Mutations in a minibinder designed against a Bacillales HNH endonuclease

The starting design was a 94-residue minibinder that rested mainly through its fourth helix on a helical face of an HNH endonuclease from Bacillales. All structures and binding effects described here were computed, and none was observed experimentally.

Target sequence: MSNLTKETFTKCINLLKQVAKQNELSELVISSKDVHKLVGGYPGKDHRMPVCCDAMYDAMSDKDEILEKPPKDKGASLKIKYYL

Starting binder sequence: NSEELKRLILKKTIEINGKKYEIPADADFEDEEAIEEFKKNLDEIKEEVEKDPEKFKEFKEAVEELLKVPVGKENILAKAAVLLQLELIIEELN

Modelled complex:
């Protein structure tokens, strides 16, 4: 369905932030599992969860918080709070 | 006033090339049948716009309008998913 690149995951995260802002949310809490499911290819044998997590880390500003960090830093349980 | 009433139930449809597609709720992304219908709709849209530059222009304008339309908090993930897939179609066809 979609290209599993860092650029695609980044676009997804930015769209999530934009849509959340439009609904007057002050923060957005999302997991790497959520982001990868939205992009596609997860669950699945050819997933790119480390790339998804990299995009999520790169999308953080200084105020944002890591709420849950997977054991190897780049797993499906990564959960980040983005302040909007 | 029936259009305004539909808006009050906080459920939005996306209109592309005269066809209306319901924006799935966040809960629908756990439903395999809803996901497959969404994928089928995306394929249909791509086929229509890839062969007609005027429809492709109208499609791009509709995507820009969809970005501006508020949805309920329970549809944030779904709206982002829809917008992502539509923008990927645009990038593929440019």
């Amino acid at each position: 369905m979609s290209n599993l690149t860092k650029e695609t995951f980044t676009k997804c995260i930015n769209l999530l932030k934009q849509v959340a802002k439009q609904n007057e949310l002050s923060e957005l809490v999302i997991s790497s599992k959520d982001v990868h499911k939205l992009v596609g290819g997860y669950p699945g044998k050819d997933h790119r969860m480390p790339v998804c997590c990299d995009a999520m880390y790169d999308a953080m500003s200084d105020k944002d918080e890591i709420l849950e960090k997977p054991p190897k830093d780049k797993g499906a349980s990564l959960k980040i709070k983005y302040y909007l | 006033n029936s259009e305004e009433l539909k808006r009050l139930i906080l459920k939005k449809t996306i209109e592309i090339n005269g066809k209306k597609y319901e924006i799935p709720a966040d809960a629908d992304f756990e439903d395999e049948e809803a996901i497959e219908e969404f994928k089928k709709n995306l394929d249909e849209i791509k086929e229509e716009v890839e062969k007609d530059p005027e429809k492709f222009k109208e499609f791009k304008e509709a995507v820009e309008e969809l970005l501006k339309v508020p949805v309920g908090k329970e549809n944030i993930l779904a709206k982002a998913a829809v917008l992502l897939q539509l923008e990927l179609i645009i990038e593929e066809l440019n």

Along helix 4, binder Ile76, Leu77, Ala80, Ala81, Leu83 and Leu84 covered a nonpolar surface that included target Leu15, Leu16, Val19, Leu38 and Val39. Around it, binder Glu30 and Glu91 formed salt bridges with target Lys37 and Lys11, respectively. Each mutant was built from and compared with the template, the best design up to that point. Below, mutated positions belong to the binder, and target residues are marked as such.

Ala80 to Asn, in helix 4, likely disfavored complex formation. Asparagine still met target Leu15 and Leu16, but binder Leu77 and Ala81 lost target Leu38, and Lys79 lost its hydrogen bond to target Gln22. A larger, polar amide probably fitted poorly against the leucines.

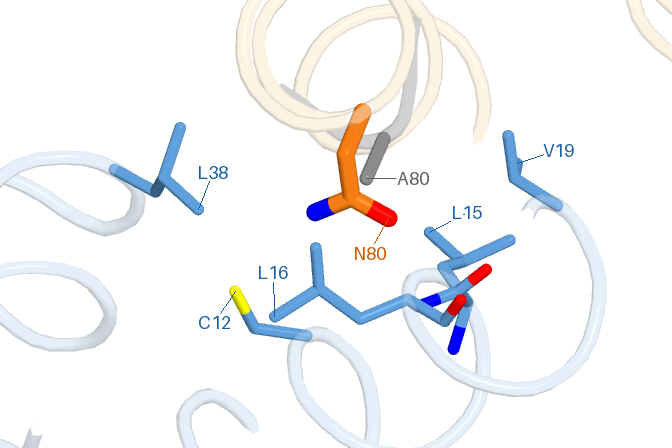
Ala80 to Asn near target Leu15 and Leu16, with the old side chain gray, the new one orange and target residues blue. In every panel, a dashed line is a polar contact in that particular model; some don't hold up in repeat predictions, and the text doesn't count them.

Leu84 to Ala, one turn along, was predicted to make binding weaker. Leucine had reached target Lys11, Cys12, Leu15 and Val39, whereas alanine kept only Cys12 and Leu15, presumably leaving a hydrophobic hollow underfilled. Hydrogen bonds to target Gln22 also disappeared.

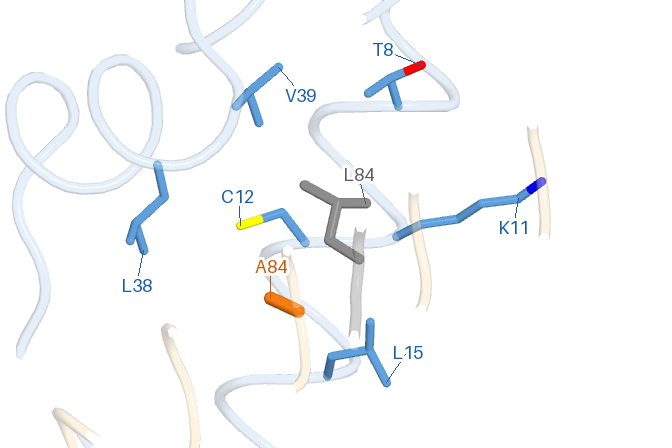
Leu84 to Ala near target Lys11, Cys12, Leu15 and Val39.

For Leu84 to Ile, the computed consequence was a loss in complex formation. Isoleucine retained target Lys11, Cys12 and Leu15 but missed Val39, and the bonds to target Gln22 were again lost. Since these side chains are isomers, shape appeared to matter as well as size.

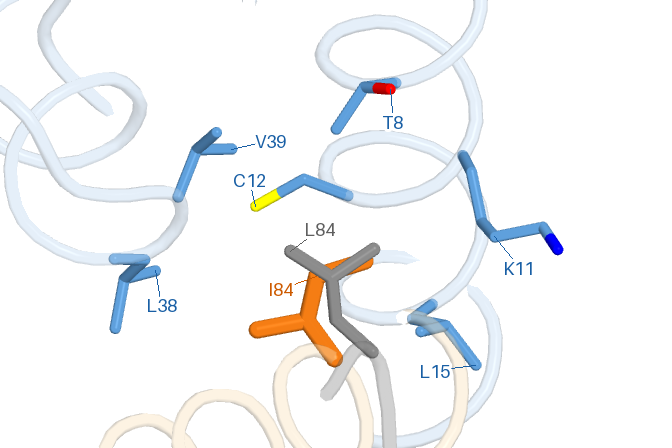
Leu84 to Ile beside target Cys12, Leu15 and Val39.

Given Lys39 to Ile and Leu83 to Asn together, predicted binding dropped sharply. The mutant could not be placed reliably on the target. Lys39, in helix 2, had made no lasting contact, while Leu83 had covered target Leu15. A polar group on that nonpolar patch was the likelier cause, although the mutations were not separated.

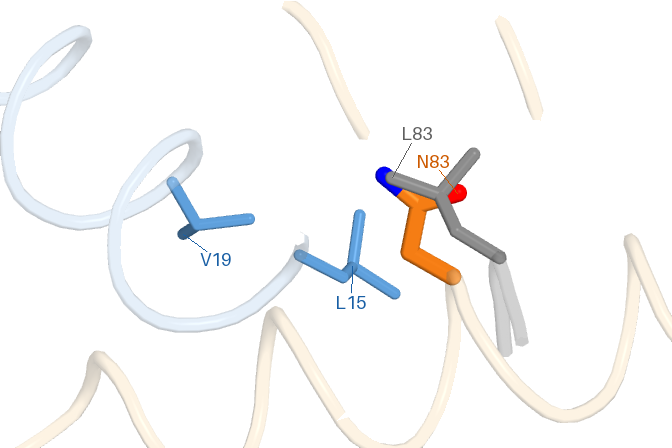
Leu83 to Asn with target Leu15 and Val19.

Under Ala80 to Leu, expected affinity went down steeply. No dependable binding arrangement emerged. Alanine's methyl group had sat against target Leu15 and Leu16, and this result, with that for asparagine, suggested too little room for a larger side chain of either polarity.

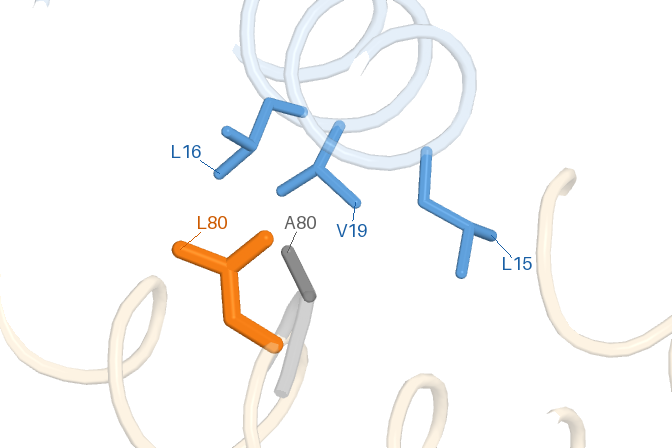
Ala80 to Leu facing target Leu15, Leu16 and Val19.

The Ala81 to Gly mutant's engagement with the target likely intensified, and it became the template. Alanine had pressed against target Leu38, which glycine only grazed. Glycine usually costs helix stability, but removing the methyl group may have let helix 4 settle more comfortably.

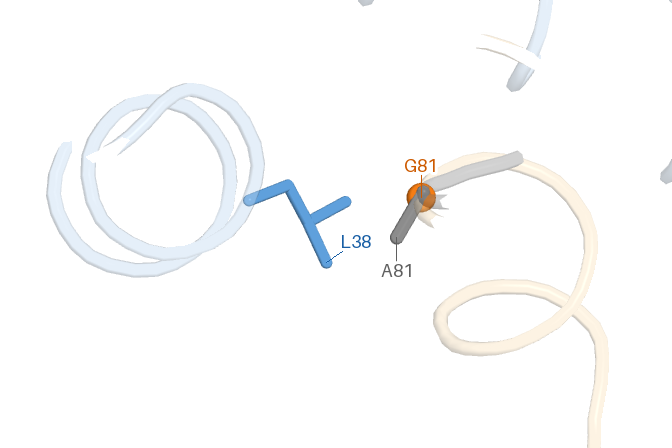
Ala81 to Gly opposite target Leu38.

Leu67 to Ile, in helix 3, likely left complex formation about the same, and the template was retained. Contact with target Gln18 was lost, as was binder Glu87's salt bridge to target Lys11. The backbone hydrogen bond to target Gln22 survived, as might be expected of a bond needing no particular side chain.

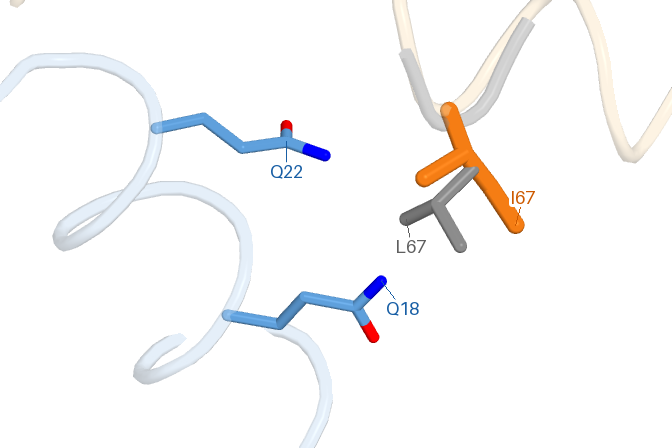
Leu67 to Ile with target Gln18 and Gln22.

Gly81 to Leu was predicted to make binding weaker. Leucine restored close contact with target Leu38, but binder Ala80 and Glu87 both lost target Leu15. Bulk here probably held the helix away from the surface, consistent with glycine having outperformed alanine.

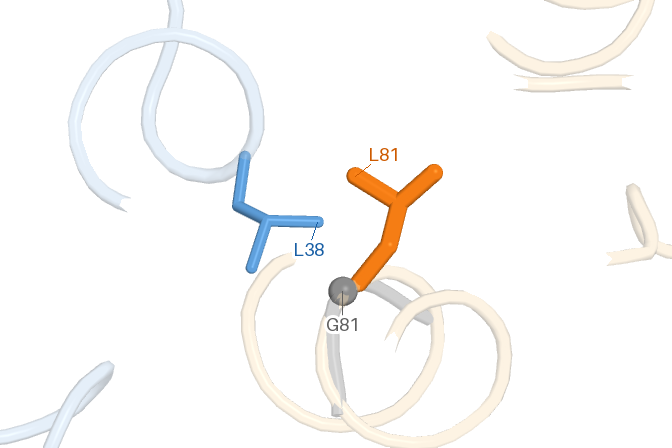
Gly81 to Leu next to target Leu38.

For Ala80 to Met with Gln85 to Tyr, the computed consequence was a large loss. The complex had no trustworthy geometry. Ala80 had fitted against target Leu15 and Leu16, and Gln85 had hydrogen-bonded to the backbone of target Leu38. Crowding at position 80 was plausible, but the tyrosine could also have contributed.

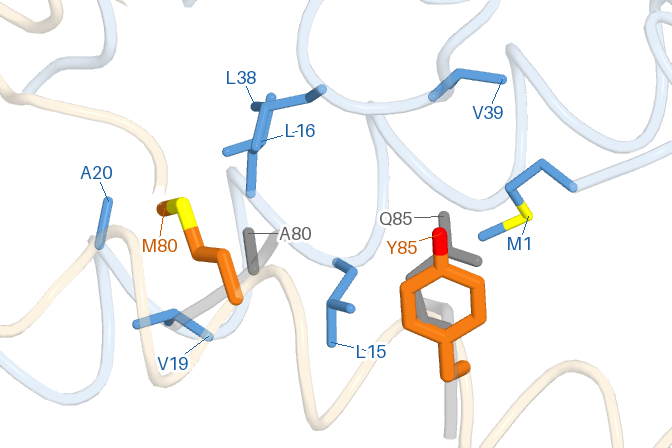
Ala80 to Met and Gln85 to Tyr around target Leu15, Leu16, Leu38 and Val39.

Given Gln85 to Tyr and Leu88 to Glu, both in helix 4, predicted binding dropped. Tyrosine traded the hydrogen bond to target Leu38 for contact with target Met1. Glutamate only brushed target Met1 and Thr8, where leucine had lain firmly against Thr8. Binder Leu84 and Glu87 also lost target Lys11, suggesting that this end of the helix had loosened.

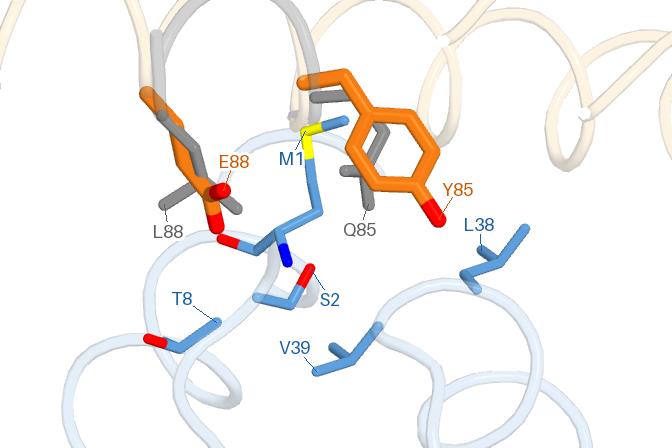
Gln85 to Tyr and Leu88 to Glu near target Met1, Thr8 and Leu38.

Under Lys79 to Glu with Gly81 to Ala, expected affinity went down greatly. Position 79 still met target Val19 and position 81 still grazed target Leu38, but binder Glu87 lost target Lys11 and Leu15. Restoring the less favorable alanine probably explained part of the decline, and the charge reversal may have added to it.

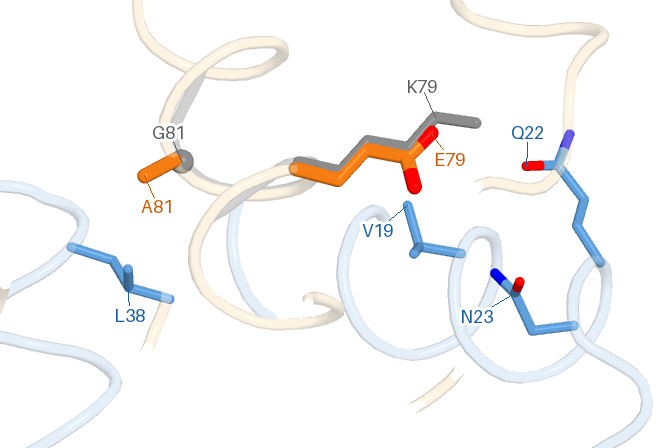
Lys79 to Glu and Gly81 to Ala with target Val19, Gln22 and Leu38.

With Leu84 to Ala, now on the Gly81 template, engagement likely faded markedly. Position 84 again lost target Lys11 and Val39, and binder Glu87's salt bridge broke. The leucine's reach thus seemed important in both backgrounds.

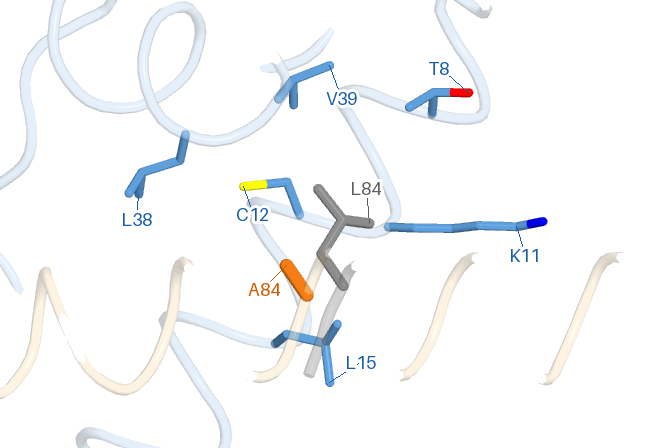
Leu84 to Ala amid target Lys11, Cys12, Leu15 and Val39.

Ala80 to Ile, Gln85 to Tyr and Glu91 to Trp together likely disfavored complex formation strongly. The binder's placement became uncertain. The mutations enlarged the residue facing target Leu15 and Leu16, replaced the hydrogen-bond partner of target Leu38, and removed an acid that paired with target Lys11 but lay near target Glu7. Their effects could not be apportioned.

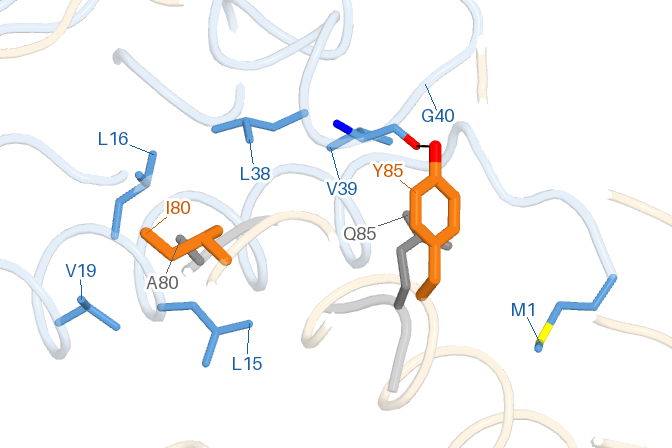
Ala80 to Ile and Gln85 to Tyr near target Leu15, Leu16, Leu38 and Val39.

Lys46 to Asn with Val71 to Thr was predicted to make binding much weaker. Position 46, in helix 2, had no persistent target contact in either form. In the loop before helix 4, valine had skimmed target Val19 and Asn23, and threonine skimmed only Asn23. Binder Leu67 also lost target Gln18. These small changes did not explain so large a decline.

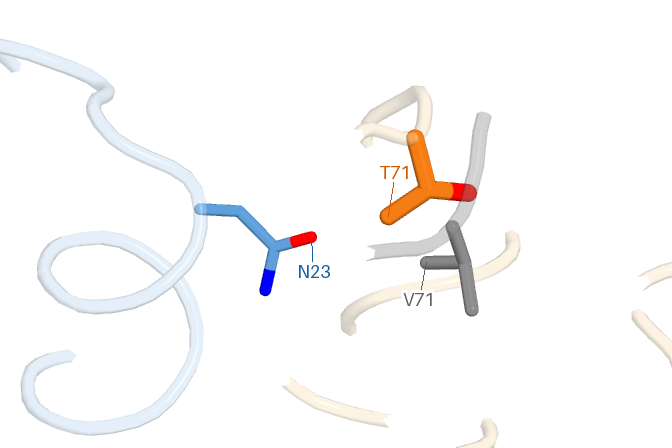
Val71 to Thr by target Asn23, with the old binder superimposed on the new pose.

For Glu30 to Asp with Leu77 to Lys, the computed consequence was a gain, and both mutations entered the template. Loop residue Glu30 had no stable contact in the preceding template, whereas aspartate formed a salt bridge with target Lys37. Lys77 gave up target Leu38, kept Leu16 and Asp34, and added a salt bridge to Asp34. Lysine's hydrocarbon stem and charged tip seemed suited to this boundary between nonpolar and acidic surface, though either mutation could have driven the gain.

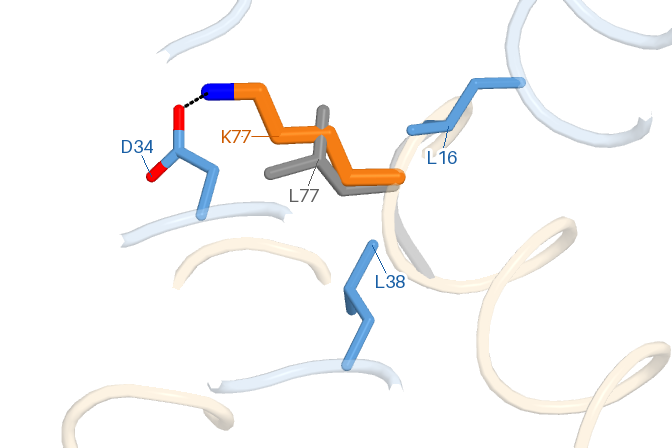
Leu77 to Lys with target Leu16, Asp34 and Leu38.

Given Leu67 to Phe, predicted binding stayed roughly level, and the mutation was not kept. The ring reached target Gln18, which leucine did not in this template, and the backbone bond to target Gln22 persisted. As with isoleucine, contact with Gln18 appeared to matter little.

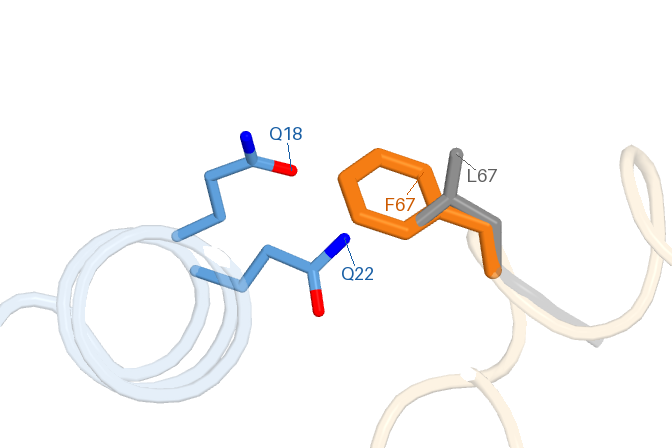
Leu67 to Phe beside target Gln18 and Gln22.

Under Ala25 to Leu, expected affinity went up, and this mutant became the template. Neither side chain at this loop position made sustained contact with the target, so the contacts offered no explanation. An effect on the binder's own structure was possible.

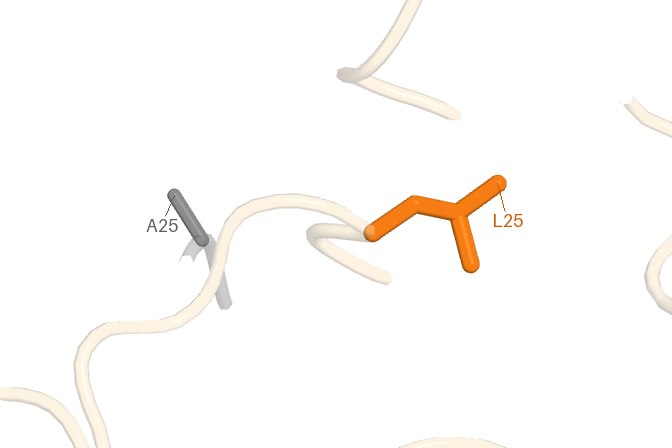
Ala25 to Leu, with the old binder superimposed on the new pose and no target residue near enough to draw.

With Lys55 to Glu, Glu58 to Lys and Leu67 to Lys, all in helix 3, engagement likely intensified, and all were carried forward. Positions 55 and 58 stayed off the interface. Lys67 kept the backbone bond to target Gln22 but relinquished the contact with target Gln18 seen for leucine in this template, and binder Val71 lost its backbone bond to target Asn23. The contacts did not account for the gain, and no mutation could be singled out.

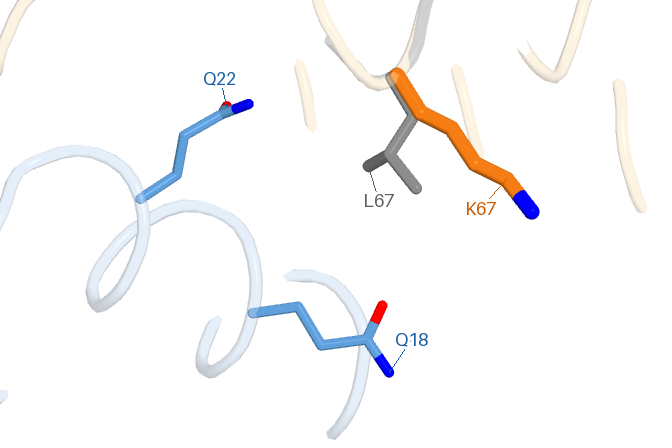
Leu67 to Lys near target Gln18 and Gln22.

Lys67 to Leu, Gln85 to Ile and Leu88 to Glu together likely disfavored complex formation. Leucine regained target Gln18, but isoleucine could not replace glutamine's hydrogen bonds to the backbone of target Leu38 and Val39. Glutamate left target Thr8 and only brushed Met1. The losses in helix 4 were a plausible cause, echoing the earlier mutant at positions 85 and 88.

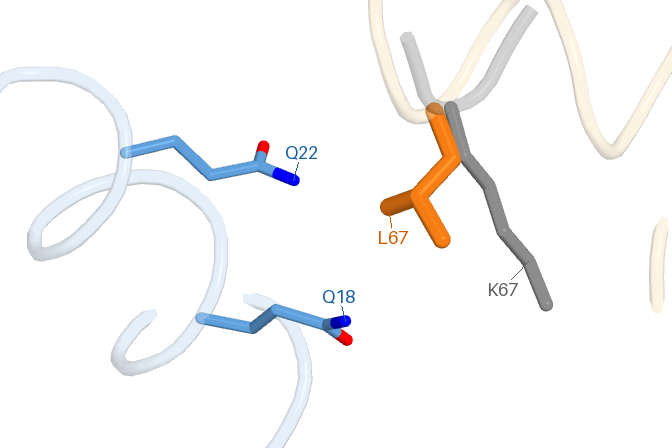
Lys67 to Leu with target Gln18 and Gln22.

The best design therefore carried Ala25 to Leu, Glu30 to Asp, Lys55 to Glu, Glu58 to Lys, Leu67 to Lys, Leu77 to Lys and Ala81 to Gly. It was predicted to bind far better than the starting design, through a confidently modelled interface.

Final binder sequence: NSEELKRLILKKTIEINGKKYEIPLDADFDDEEAIEEFKKNLDEIKEEVEKDPEEFKKFKEAVEELKKVPVGKENIKAKAGVLLQLELIIEELN

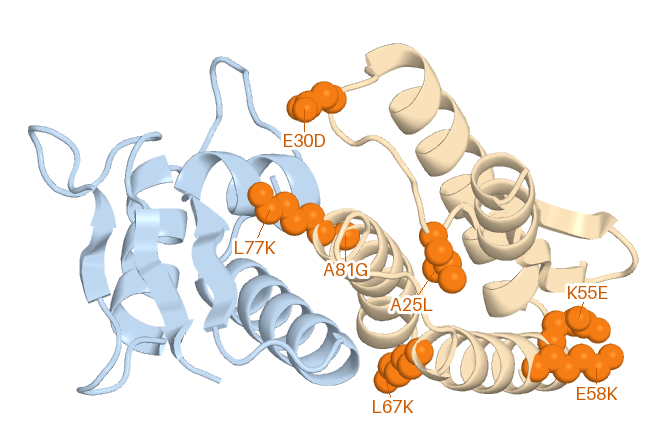
The final complex, with the target pale blue, the binder pale orange and side chains that differ from the start as orange spheres.

Overall, the predictions favored a helix lying close against the target's nonpolar face, with alanine at binder position 80 against target Leu15 and Leu16, glycine at 81 opposite target Leu38, and leucine at 84 reaching target Val39. Binder Ile76 also covered this face but was never varied. On evidence from combined mutations only, they favored leucines at 83 and 88, glutamine at 85 to bond with the target backbone, and Asp30 and Lys77 to pair with target Lys37 and Asp34. Position 67 kept its backbone bond with every side chain tried. The changes to avoid, by these predictions, were added bulk at 80 or 81, a shorter or β-branched residue at 84 and, less certainly, a polar residue at 83, an acid at 79 or 88, or loss of the amide at 85.